Nanobody design against a Glycomyces AbiEii/AbiGii toxin family protein

The target is a nucleotidyl transferase AbiEii/AbiGii toxin family protein from Glycomyces.

Target sequence: MADARRMTHDGAQLIGLVWRLVREGVFNRDDFVITGSARMLATGHRRRLSDIDIVARGETWRRTVELVRFGQGYTERTAISGAKVVRLCEGMVEVCDHWFMPESDTDELIDRADDIEGLRYMSLQDLKAYKEHLDRPKDRIDLALLERRTRPAAATLPTCALPERGNQLVGV

Starting nanobody (VHH), numbered sequentially along the chain: DVQLQESGGGLVQAGGSLRLSCAASGSSITDYQVGWWRQAPGKEREFVARIKRDGKITLADSVKGRFTISIDSAENTLALQMNRLKPEDTAVYYCFAIYNDFYWGQGTQVTVSS

All structures and changes in binding described here are computed predictions, not measurements.

Step 1. The binder edit F102→Y ranks worse than the starting design. In CDR3, F102 rests against target I80, L134 and R136, a largely nonpolar patch where an added hydroxyl may be costly to bury. The variant cannot be placed reliably on the target, so that reason remains an inference. F102 stays.

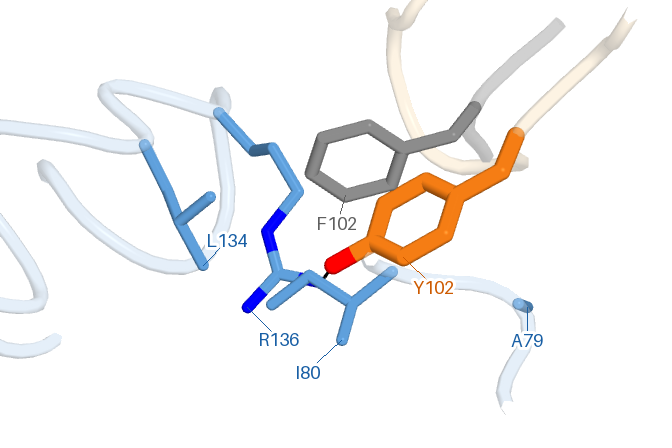
F102→Y near target A79, I80, L134 and R136, with the old side chain gray, the new one orange and target residues blue. Dashes in these pictures mark polar contacts in a single prediction; the text counts only contacts that most of the models share.

Step 2. With Q33→F/I98→L, predicted affinity decreases. In the starting design, Q33 in CDR1 hydrogen-bonds to the backbone of target L134, and I98 in CDR3 lies against target R136. Phenylalanine cannot make that hydrogen bond, which may explain the loss, but the new pose is uncertain and the edits are not separated. Neither is kept.

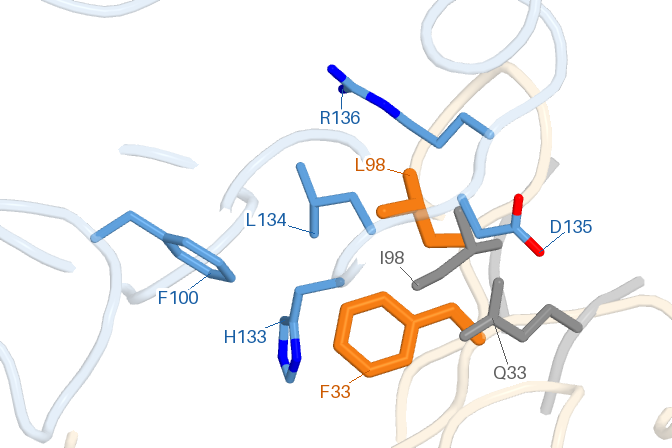
Q33→F/I98→L with target F100, H133, L134, D135 and R136.

Step 3. R53→M leaves predicted affinity about the same. Neither side chain at this CDR2 position keeps a steady hold on the target. Elsewhere, binder R45 gains contact with target G82 and binder N100 hydrogen-bonds to the backbone of target K138, without evident benefit. The starting sequence remains the best design so far.

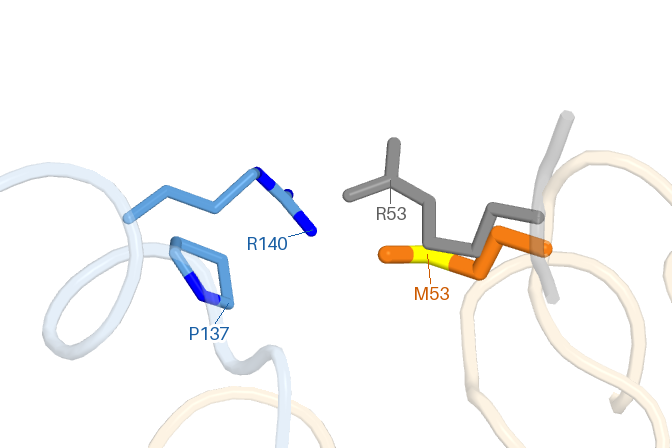
R53→M with target P137 and R140.

Step 4. Q33→N/N100→E makes the modelled interaction stronger. Binder Q33 hydrogen-bonds to the backbone of target L134, and the shorter N33 bonds to that of D135 as well. In CDR3, N100 only grazes target R136, P137 and K138, whereas E100 settles against P137. A better-placed amide, closer packing on the proline, or both could account for the gain. Both edits are carried forward.

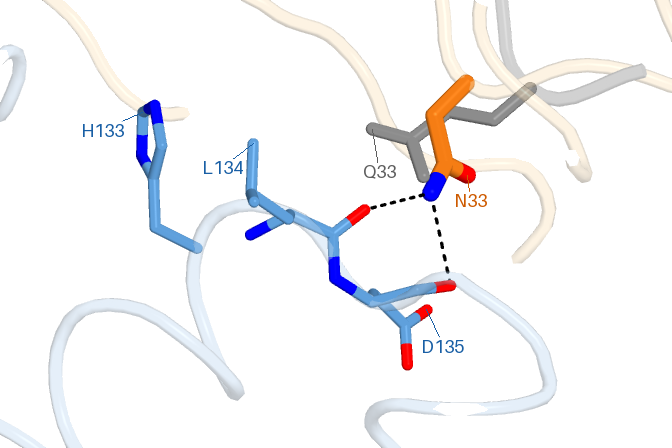
Q33→N with target H133, L134 and D135.

Step 5. K52→H/F102→T ranks far worse than the best design so far. Before the edits, K52 in CDR2 hydrogen-bonds to the backbone of target E132 and lies against D135, while binder F102 covers target A79, I80, L134 and R136. The variant has no dependable pose. Histidine lacks lysine's reach and reliable positive charge, and threonine offers much less nonpolar surface than phenylalanine, so either could contribute. Both are dropped.

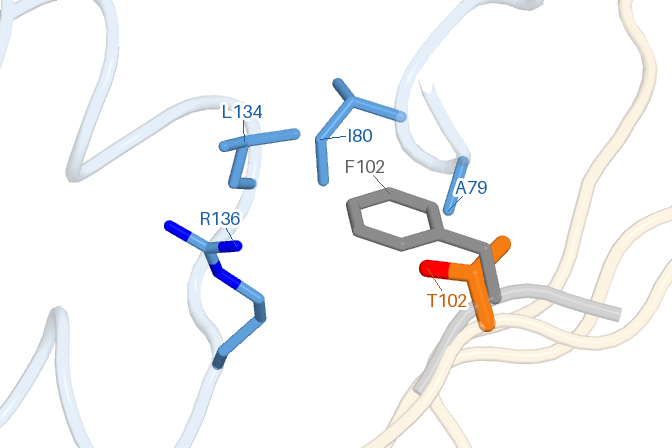
F102→T with target A79, I80, L134 and R136.

Step 6. After D31→F, the modelled interaction is essentially unchanged. This CDR1 position makes no lasting contact with the target as either aspartate or phenylalanine, so the ring presumably has nothing to pack against. D31 is retained.

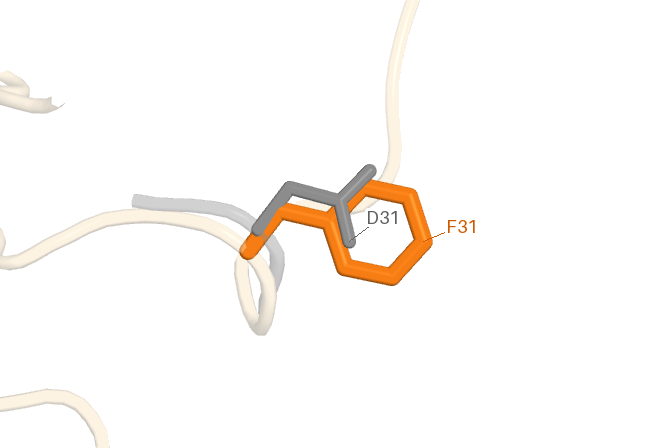
D31→F, with no target residue close enough to be drawn.

Step 7. With R53→G/F102→T, predicted affinity decreases sharply. Binder R53 sits near target R140, so glycine should relieve some repulsion between positive charges, though it may also loosen CDR2. Threonine again removes the ring that covers target A79, I80, L134 and R136, and the new contacts cannot be read with confidence. The large loss shared with step 5 casts suspicion on T102 without isolating it. Neither edit is kept.

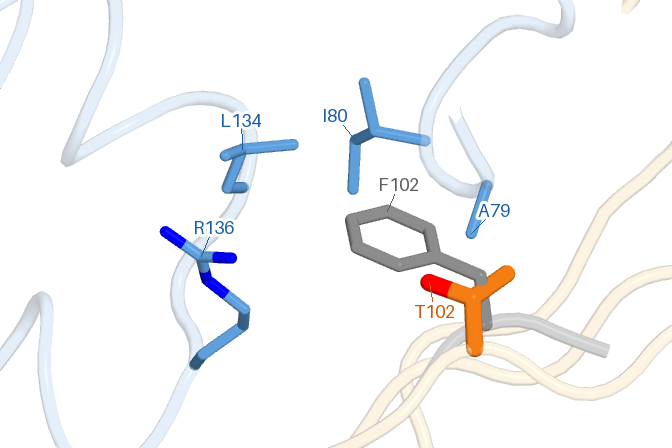
F102→T beside target A79, I80, L134 and R136.

Step 8. Y99→S/F102→L weakens the modelled interaction. In CDR3, Y99 packs against target P137, while the small S99 only brushes R136 and P137. Binder L102 still reaches target A79 and I80 but gives up L134 and R136. In the framework, W37 gains contact with target I80, and E44 meets target A83 and trades packing on target H98 for a hydrogen bond. These adjustments apparently do not make up for the lost CDR3 packing, and the pair is discarded.

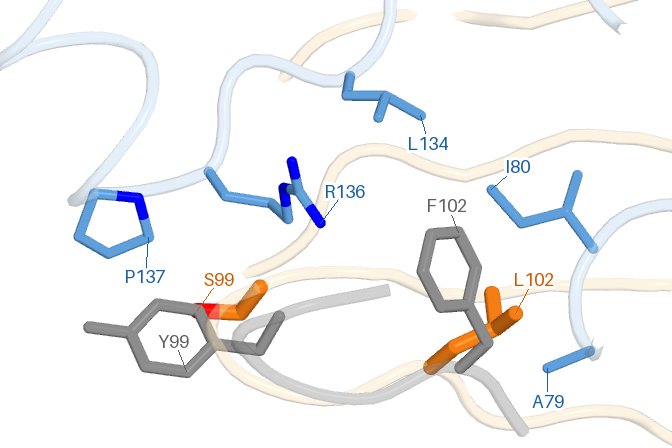
Y99→S/F102→L with target A79, I80, L134, R136 and P137.

Step 9. The T58→D/Y99→W variant ranks worse. T58 in CDR2 has no stable target contact, and D58 only just reaches target H133. Binder W99 lies on target P137 as tyrosine does. The contacts do not explain the decline, and the best design so far remains that of step 4.

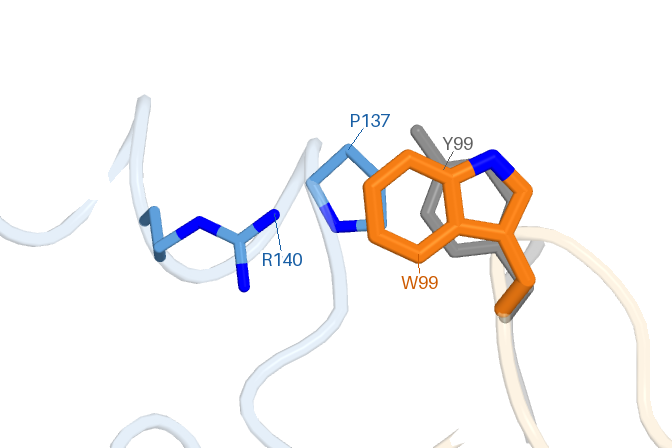
Y99→W with target P137 and R140.

Step 10. With R50→H, predicted affinity increases. In CDR2, R50 packs against target H133 and hydrogen-bonds to both its backbone and its side chain, whereas H50 keeps only the packing. The gain belongs to this edit alone, although the loss of hydrogen bonds would suggest the opposite result. One possibility is that a compact, mostly neutral ring is easier to bury here than a long, charged arginine. H50 joins N33 and E100 in the best design so far.

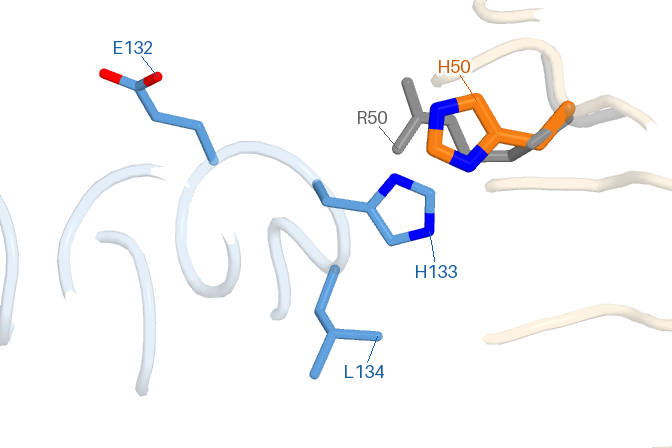
R50→H with target E132, H133 and L134.

Step 11. Y99→L/F102→W makes the modelled interaction much weaker. In the best design so far, Y99 rests on target P137 and F102 on target A79, I80 and L134. No trustworthy pose emerges for the variant. Tryptophan may be too bulky for its patch, and leucine removes the aromatic face next to the proline, but their effects cannot be told apart. Both edits are dropped.

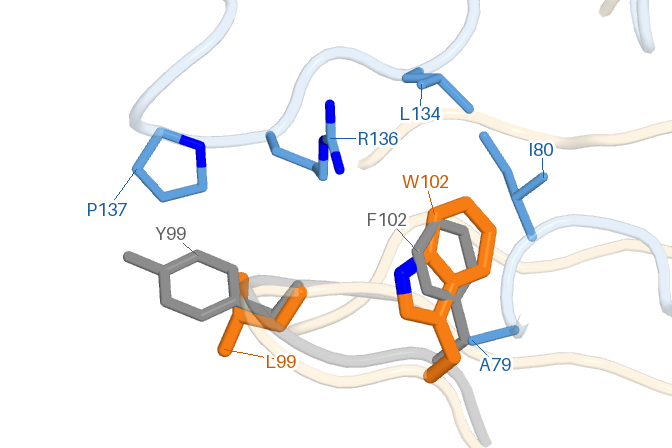
Y99→L/F102→W laid onto the earlier design's pose, with target A79, I80, L134, R136 and P137.

Step 12. Y99→L/F102→Y ranks far worse. Binder L99 preserves the contact with target P137. Binder Y102 stays on target A79 and I80 and loses L134, instead packing against R136 and hydrogen-bonding to it. Since F102→Y ranks worse on its own in step 1, tyrosine probably contributes despite the new bond, and L99 may add to the loss. Neither is carried forward.

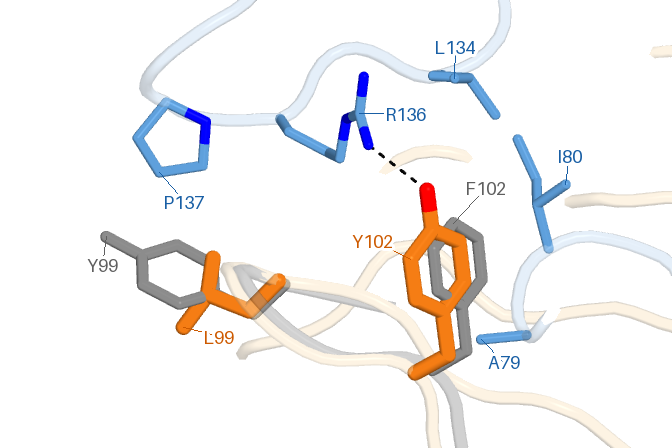
Y99→L/F102→Y with target A79, I80, L134, R136 and P137.

Step 13. H50→S/I98→M brings a large decrease in predicted affinity. Beforehand, binder H50 sits against target H133 and binder I98 against target R136; afterwards, the binding geometry is uncertain. Serine may be too small to maintain the packing on H133, and a flexible methionine may support CDR3 less well. The design from step 10 stands.

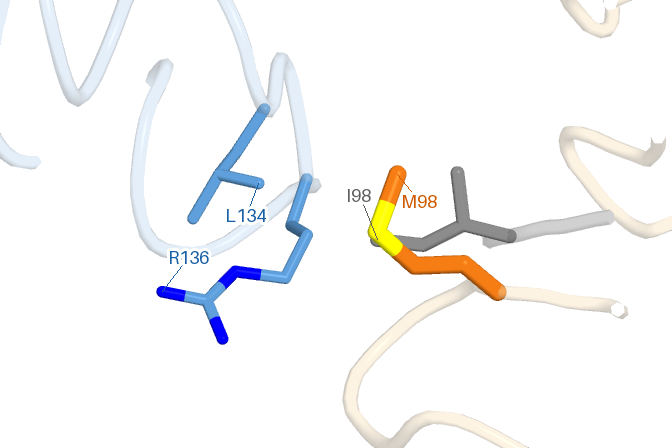
I98→M with target L134 and R136.

Step 14. With I98→Y/F102→I, the modelled interaction gets far weaker. The edits replace the binder side chains that meet target R136 and the patch of A79, I80 and L134, and the variant finds no convincing placement. Tyrosine could crowd position 98, while isoleucine, branched close to the backbone, may fit position 102 poorly. Neither explanation is tested alone, and the pair is discarded.

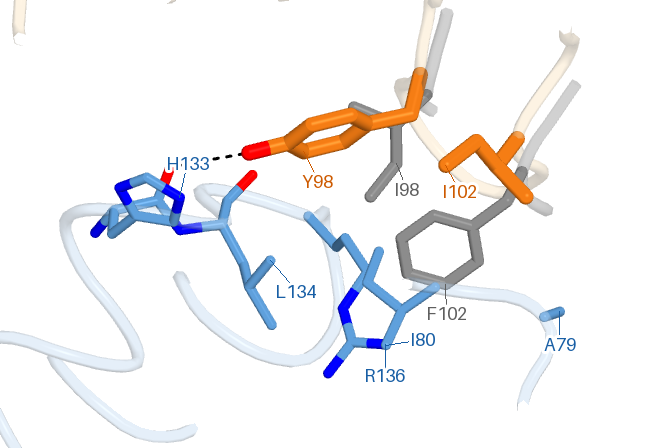
I98→Y/F102→I with target A79, I80, H133, L134 and R136.

Step 15. I98→L/F102→M ranks better. Binder L98 keeps the contact with target R136 and adds L134, while binder M102 holds target A79 and I80 but no longer reaches L134. Coverage of L134 thus passes from one CDR3 residue to another, suggesting that the edits complement each other. Neither can be credited alone, especially as I98→L is also part of the weaker pair in step 2. Both are kept.

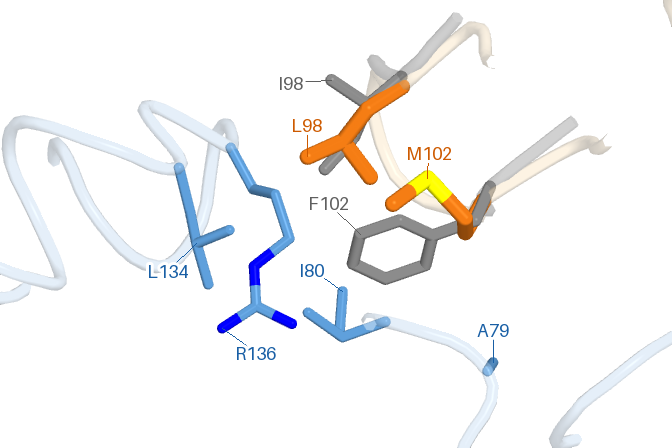
I98→L/F102→M with target A79, I80, L134 and R136.

The best design overall comes from step 15 and carries Q33→N/R50→H/I98→L/N100→E/F102→M. It ranks far better than the starting design, and its interface is predicted with confidence.

Final sequence: DVQLQESGGGLVQAGGSLRLSCAASGSSITDYNVGWWRQAPGKEREFVAHIKRDGKITLADSVKGRFTISIDSAENTLALQMNRLKPEDTAVYYCFALYEDMYWGQGTQVTVSS

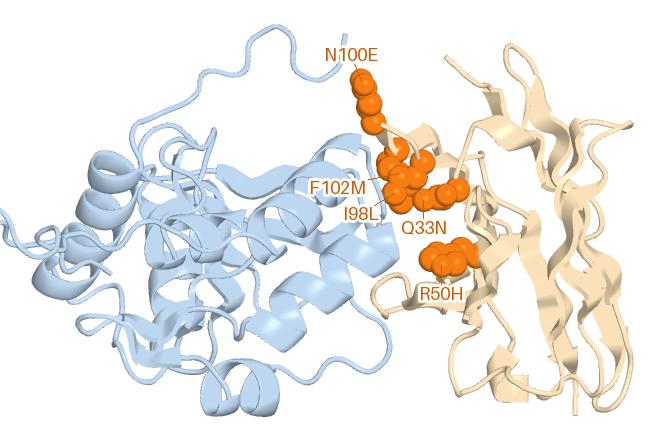
The whole final complex, with the target pale blue, the binder pale orange and the side chains that differ from the start as orange spheres.

The predictions favor a binder that follows target residues E132 to P137, combining hydrogen bonds to the backbone with close packing. Binder N33 offers a short amide to the backbone of L134, and K52 reaches the backbone of E132 while lying against D135. At binder position 50, histidine is preferred to arginine against target H133. Binder Y99 and E100 both rest on target P137.

Where target A79, I80, L134 and R136 come together, the favored binder pair is nonpolar and of moderate size: leucine at 98 with methionine at 102. The framework also carries part of the modelled interface, although no step edits it. Its W104 hydrogen-bonds to the backbone of target A79 and joins W37 against target S81, F47 covers target P102 and H133, and E44 forms a salt bridge with target R77. Binder D61 makes a backbone hydrogen bond to target E103 despite their like charges.

The clearest thing to avoid is tyrosine at binder position 102. Threonine, leucine, isoleucine or tryptophan there, large rings at 33 or 98, serine at 50, and the replacements tried for K52 and Y99 all occur in designs with lower predicted affinity, though always alongside another edit. Adding nonpolar side chains at 31 or 53, where they find no steady contact, brings no predicted benefit.